User: What surface does this minibinder cover on its target, the antitoxin Xre/MbcA/ParS toxin-binding domain-containing protein from Luteitalea sp.?

Target: MPRSSLVVRERPPRDDLRLADIVVSGTLPLSVLDELLEAGFSATEIGDLVINPRTLRHRRARGEALAMEEAERAVRLARMLATAEAVLGGRAVAWAWLREPNLSLNRARPLDLLKSEIGARAVEETLVRLEHGLFA

Starting binder: SEEEFKQLIYVPLLNVVLAFKDGEKEKGISFLHKKRKDLMRKAKDKKKVKKYFVEIFRSLAKKVDPELRKLLLKELDKVVEEVDKEIAKEQ

The predicted pose of the binder on its target:
Amino acid sequence: MPRSSLVVRERPPRDDLRLADIVVSGTLPLSVLDELLEAGFSATEIGDLVINPRTLRHRRARGEALAMEEAERAVRLARMLATAEAVLGGRAVAWAWLREPNLSLNRARPLDLLKSEIGARAVEETLVRLEHGLFA
Amino acid sequence: SEEEFKQLIYVPLLNVVLAFKDGEKEKGISFLHKKRKDLMRKAKDKKKVKKYFVEIFRSLAKKVDPELRKLLLKELDKVVEEVDKEIAKEQ
Repeated sequence: MPRSSLVVRERPPRDDLRLADIVVSGTLPLSVLDELLEAGFSATEIGDLVINPRTLRHRRARGEALAMEEAERAVRLARMLATAEAVLGGRAVAWAWLREPNLSLNRARPLDLLKSEIGARAVEETLVRLEHGLFA
Repeated sequence: SEEEFKQLIYVPLLNVVLAFKDGEKEKGISFLHKKRKDLMRKAKDKKKVKKYFVEIFRSLAKKVDPELRKLLLKELDKVVEEVDKEIAKEQ
């Protein structure tokens, strides 16, 4: 017997609304990259992890939005930052952790692994281990 | 800031603890001392770096199991010894 009647629905955060926009429209506007910059990602990190600078210039020149894969990578970065903040207890420590080489990730920076789904899953699993293995 | 600087010690130490729990003790110890050397080389106030190592190690040691706590405190003694040597060289 399902227990869904006990679930209280709340308004989704804006990041959740943007994921819904991808599902409905298939993409996101280039202005999402400004939101990533404001959140603390560098232009170099966006260029490495979301959309290379040459492609971005092409998109701007033609008035195009992010491609599906670029939009998915952008949302992945935003959600991973939020997850790291929640697990580690603050923005400063989340950024320090994301940018610090990690022995459990074969000395890779967690941030750099977010270019791929497999890498992002490894980062998420590491955050889960921190949450339940040290802080529980 | 002071809080941001403490994160430069805390975050690597979290990763060292995970390595210890994974049975990678030697790699964790090597990484810890590589990070200690890097922080000491860059620091303007090396005595403050020592203070933060002591504070952060002890804080994390309280949150882990007794076997890991003993290992962390033993490694803290080694870190303090090396930091004291580096401070003495500059005086």

Reply: Mainly through its first helix, it covers the target's helical patch around Val93 and Trp97, a loop including Asn102 and Leu103, and another helix bearing Arg129 and Leu134. All structures and outcomes here are a model's plausible estimates, not measurements.

User: Taking that binder as the baseline, what does N15W/K21F do?

Reply: It is predicted to impair binding. Binder Asn15 originally hydrogen-bonds to target Trp97 and Asn102. Tryptophan may be too bulky there, but the design has no reliable pose to check.

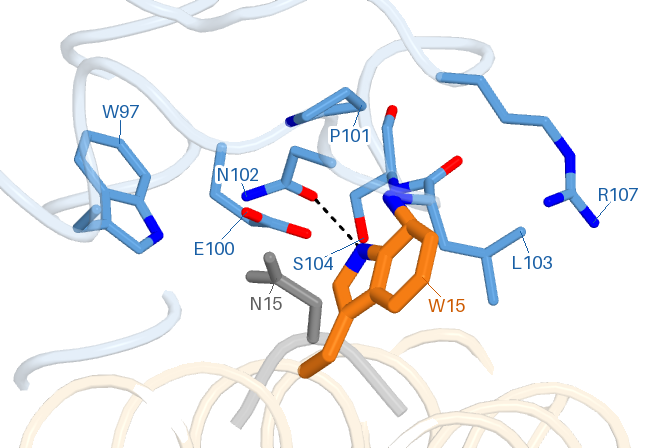
N15W near target Trp97 and Asn102, with the old side chain gray, the new orange and target residues blue. Each close-up shows one of several predicted models, with close polar atoms joined by dashes; a bond that most other predictions lack is treated as absent in the text.

User: And D22E/K34E?

Reply: A large predicted gain makes this the baseline. Binder Glu22 keeps the salt bridge to target Arg129, while Glu34 on the second helix adds one to target Arg107. Opposite charges now meet there, a plausible benefit, though neither mutation is tested alone.

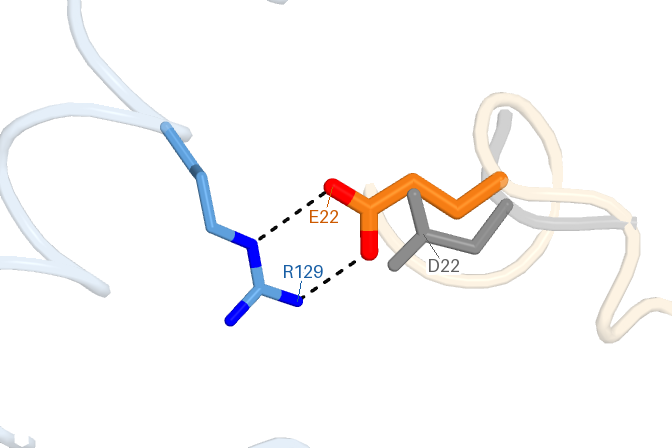
D22E beside target Arg129, with the old binder laid onto the new pose.

User: What about Q7W/Y10V/S59F?

Reply: It is predicted to bind much more weakly. Binder residue 7 trades target Ala96 for Ala92, and the small Val10 hardly reaches target Val93, where tyrosine rested. Binder Phe59 makes no lasting contact.

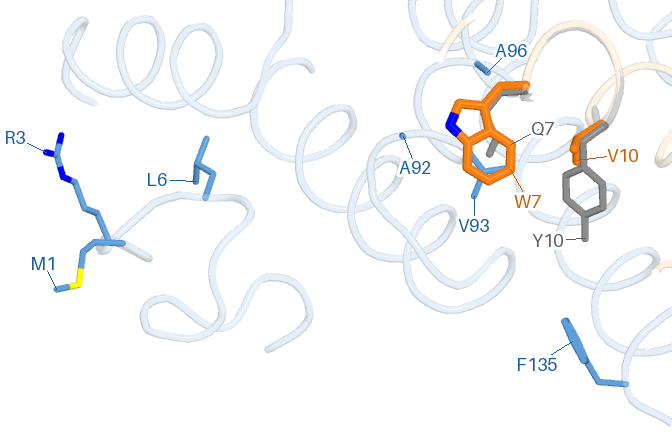
Q7W/Y10V near target Ala92, Val93 and Ala96.

User: K21R/E34K?

Reply: This is far inferior by the score, and its placement is uncertain. Restoring binder Lys34 removes the acidic partner of target Arg107, probably substituting repulsion for attraction.

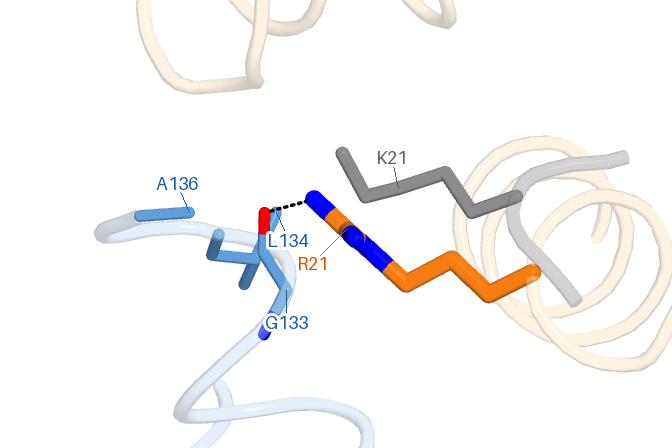
K21R beside target Gly133 and Leu134.

User: How does V11R/N15H fare?

Reply: It is predicted to be very harmful, and no dependable pose emerges. Binder Val11 nestles against target Ala96 and Trp97, where a long, charged arginine may fit poorly. Histidine may also disrupt binder Asn15's hydrogen bonds to the target loop.

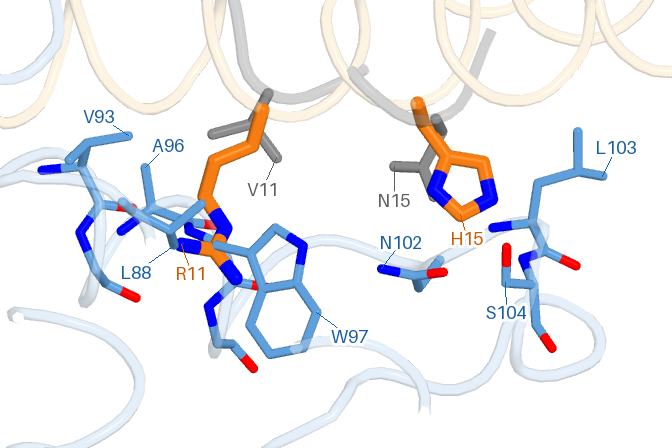
V11R/N15H laid onto the baseline pose, near target Ala96, Trp97 and Asn102.

User: Q7W/V17K?

Reply: The predicted loss is large. Binder Trp7 again exchanges target Ala96 for Ala92, while Lys17 gives up valine's hydrophobic contact with target Leu134. Either could be responsible.

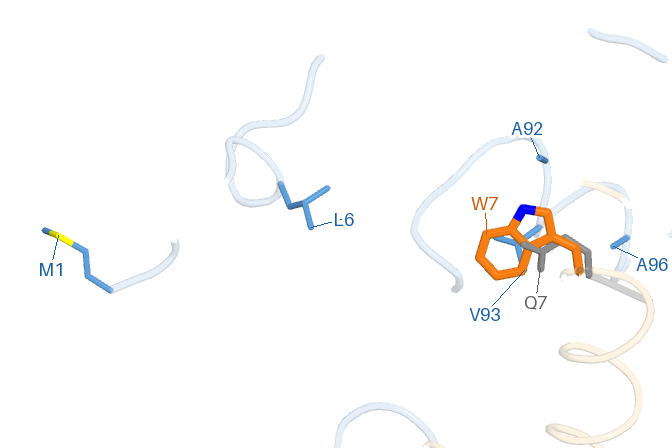
Q7W near target Ala92, Val93 and Ala96.

User: What happens with I9M/N15R/A19N?

Reply: It is predicted to impair binding severely. The binder cannot be placed with confidence, but its Arg15 may be too long to reproduce asparagine's bonds to target Asn102 and the Leu103 backbone.

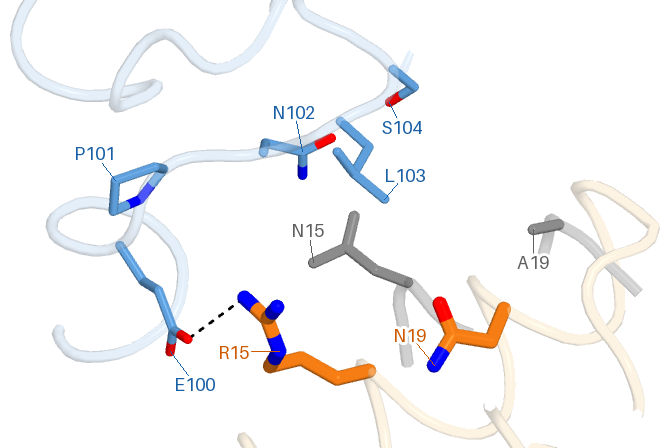
N15R/A19N near target Asn102 and Leu103.

User: K6M/N15V/K63M?

Reply: By the score it is far inferior, with no trustworthy pose. Neither binder lysine has a steady target contact in the baseline, so suspicion falls on Val15, whose side chain cannot hydrogen-bond to the loop.

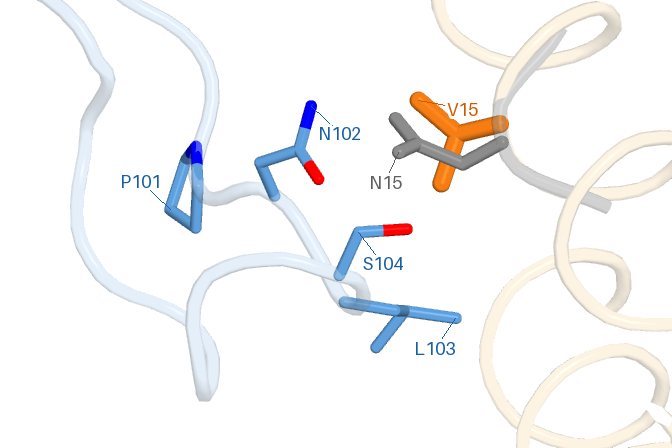
N15V beside target Asn102, Leu103 and Ser104.

User: And Y10K/N15M?

Reply: This design is predicted to bind far more weakly, and its docking is unresolved. It removes both the aromatic ring lying on target Val93 and the amide bonding to the target loop.

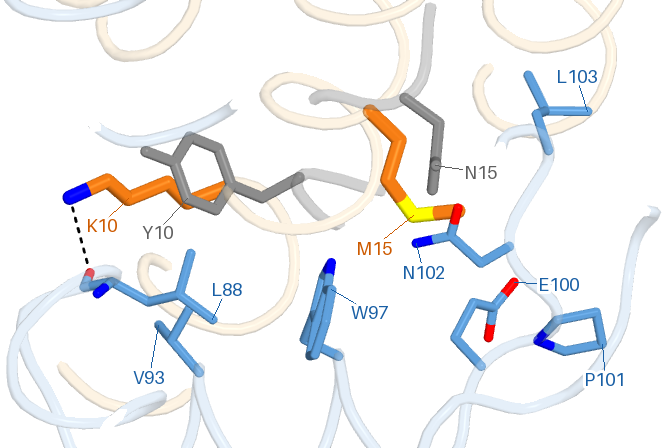
Y10K/N15M near target Val93, Trp97 and Asn102.

User: E3A/G28N?

Reply: It brings a large predicted loss, without a credible pose. In the baseline, binder Glu3 has no steady target partner and Gly28 only grazes target Leu103, so contacts explain little. Asparagine might crowd the space glycine leaves.

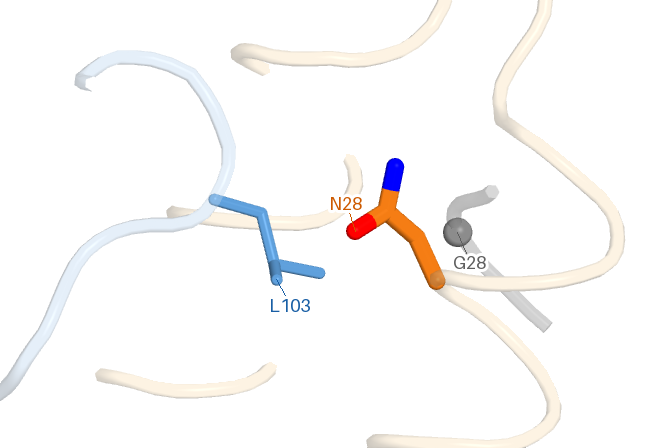
G28N beside target Leu103.

User: What of Q7Y/V17K?

Reply: The pair is predicted to be very harmful. Binder Tyr7 touches target Ala92 instead of Ala96, and this time Lys17 still reaches target Leu134. Binder Asn15 gains a bond to target Trp97 but loses much of its loop contact, which may contribute.

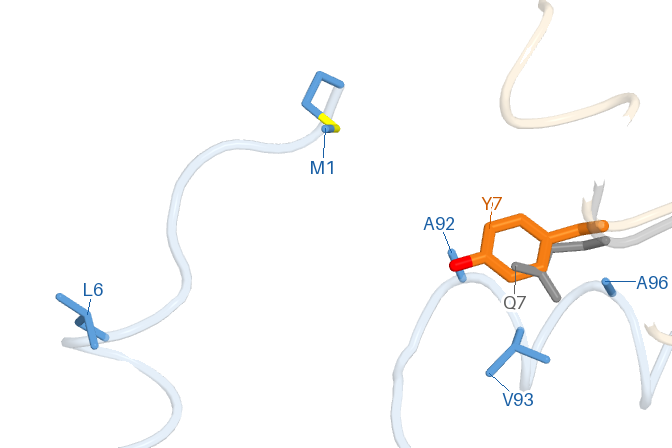
Q7Y near target Ala92, Val93 and Ala96.

User: N15E/F57L?

Reply: It is predicted to bind more tightly and becomes the baseline. Binder Glu15 hydrogen-bonds to target Trp97, Ser104 and the backbone of Leu103 and Ser104, although binder Lys35 loses its salt bridge to target Glu100. A carboxylate plausibly suits this cluster of hydrogen-bond donors. Binder Leu57 has no steady target contact but could contribute indirectly.

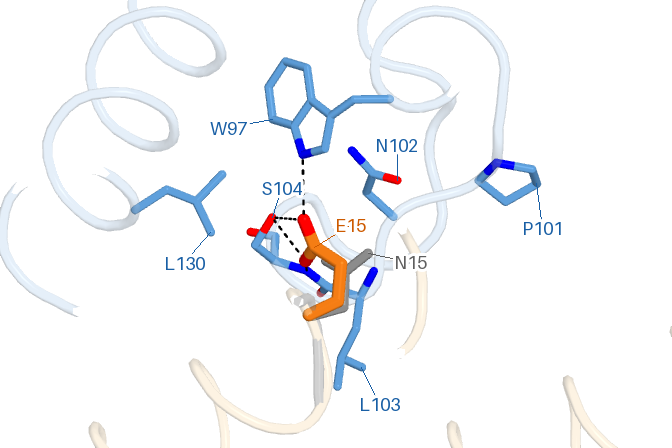
N15E among target Trp97, Asn102, Leu103 and Ser104.

User: How about K35M/E82K?

Reply: It is far inferior by the score, which the contacts don't explain. Binder residue 35 loses only a glancing touch on target Pro101, and binder residue 82 engages the target in neither form.

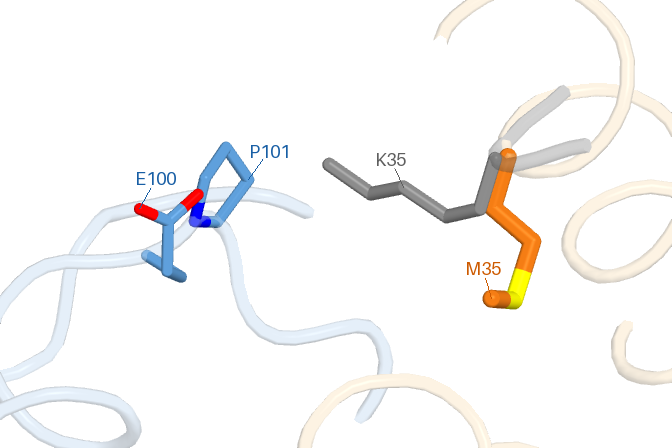
K35M near target Glu100 and Pro101.

User: L8I/Y10F/K25I?

Reply: That is a predicted loss. Binder Leu8 rests against target Glu100, whereas isoleucine merely brushes target Ala96, so branching may matter. Binder Phe10 retains the contact with target Val93, and binder residue 25 stays unengaged.

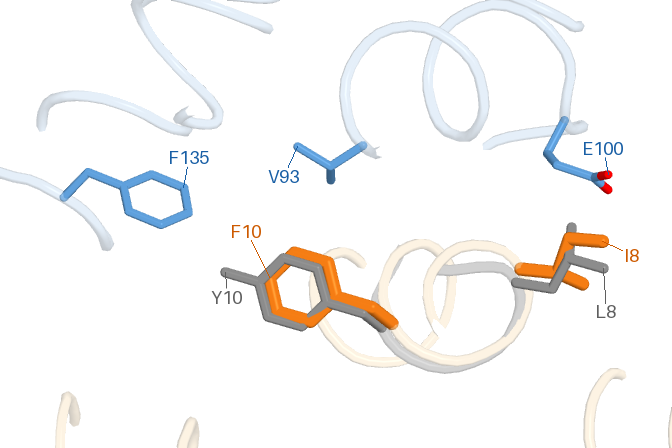
L8I/Y10F near target Val93 and Glu100.

User: And L18Y/K21E?

Reply: It is predicted to impair binding greatly. Binder Tyr18 bonds to the backbone of target Arg129 and Gly133 but loses leucine's contact with Leu130, while binder Glu21 lets go of target Gly133. The binder shifts, perhaps to accommodate the larger ring.

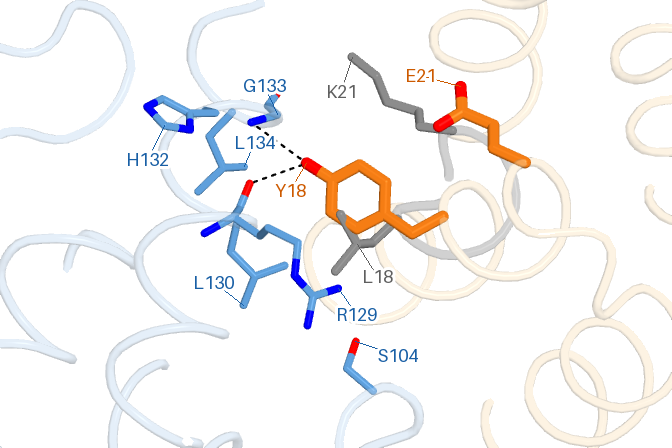
L18Y/K21E near target Arg129, Leu130 and Gly133.

User: K21R/K35S?

Reply: It is predicted to be harmless, about level with the baseline, which stays. Binder Arg21 preserves lysine's bond to the target Gly133 backbone, and Ser35 gives up very little contact. This suggests that E34K drives the loss in K21R/E34K.

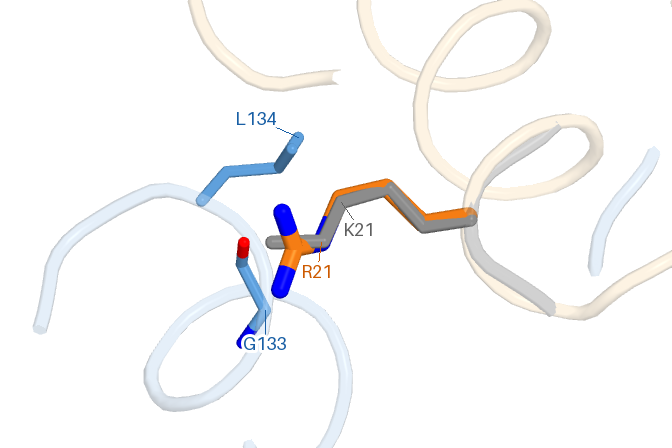
K21R beside target Gly133 and Leu134.

User: What does Q7D/E15M do?

Reply: A large predicted loss follows, with no convincing pose. Methionine cannot replace binder Glu15's hydrogen bonds to target Trp97 and Ser104, though a new charge beside target Val93 could also hurt.

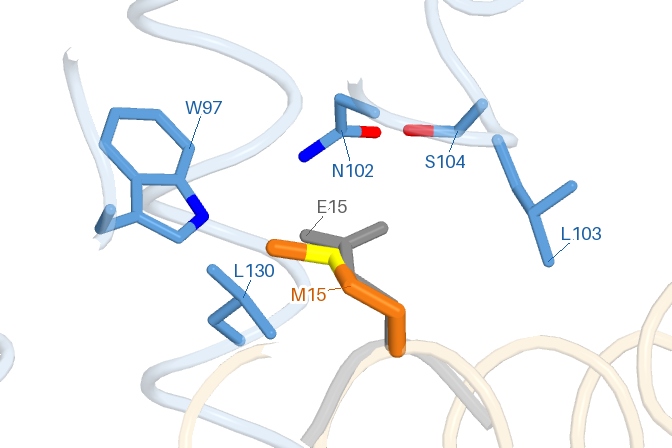
E15M near target Trp97, Asn102 and Ser104.

User: E22Q/F31E?

Reply: It is predicted to bind much more weakly. Neutral binder Gln22 loses the salt bridge to target Arg129. Binder Phe31 spans target Asn102, Leu103 and Arg107, while glutamate reaches only Leu103. Both charge pairing and loop coverage probably suffer.

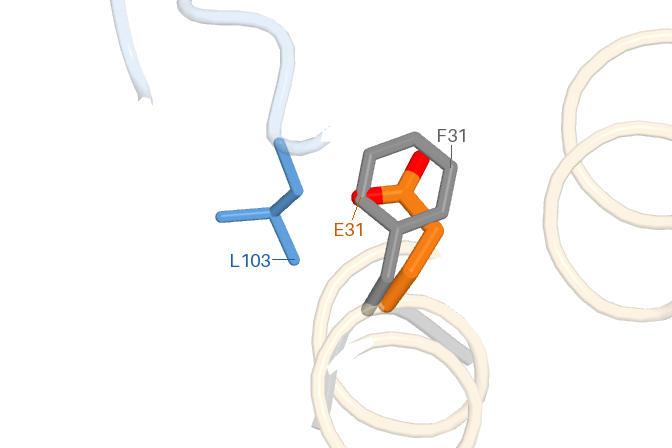
F31E beside target Leu103, with the old binder laid onto the new pose.

User: Q7N/K21L/S59E?

Reply: This is predicted to improve binding and becomes the baseline. Binder Leu21 gives up lysine's backbone bond but lies against both target Gly133 and Leu134, plausibly extending the hydrophobic contact. Binder Asn7 keeps target Val93, Glu59 has no steady partner, and Glu15 gains a bond to target Asn102. No single mutation can take the credit.

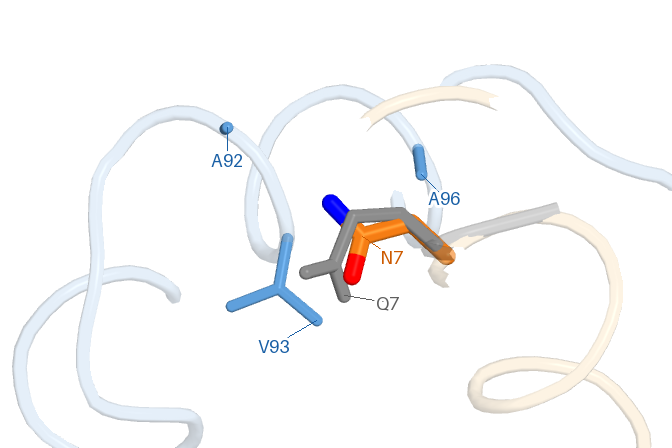
Q7N near target Ala92, Val93 and Ala96.

User: Which design is best overall, and what does this target want?

Reply: The best carries Q7N/N15E/K21L/D22E/K34E/F57L/S59E. Its interface is confidently modelled, and it is predicted to bind far more tightly than the start.

Final binder: SEEEFKNLIYVPLLEVVLAFLEGEKEKGISFLHEKRKDLMRKAKDKKKVKKYFVEILRELAKKVDPELRKLLLKELDKVVEEVDKEIAKEQ

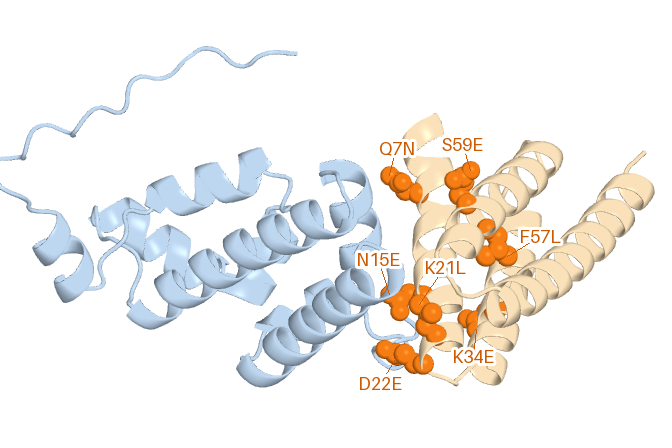
The final complex, with the target pale blue, the binder pale orange and side chains that differ from the start as orange spheres.

The predictions favor a hydrogen-bond acceptor at binder position 15, preferably glutamate, facing target Trp97, Asn102 and Ser104. They also favor acidic side chains at binder positions 22 and 34, paired with target Arg129 and Arg107.

Around these, they favor closely fitting nonpolar contacts. Binder aromatics at 10 and 31 cover target Val93 and Leu103, and binder Val11 meets target Ala96 and Trp97. Binder Val17, Leu18 and Leu21 line the target helix from Arg129 to Leu134, while a modest amide at binder position 7 sits by target Val93.

The predictions disfavor aromatic, nonpolar or basic replacements at binder position 15, aromatics at 7 or 18, positive charge at 11 or 17, and removal of either arginine's acidic partner. Each of these preferences is inferred from designs carrying several mutations at once.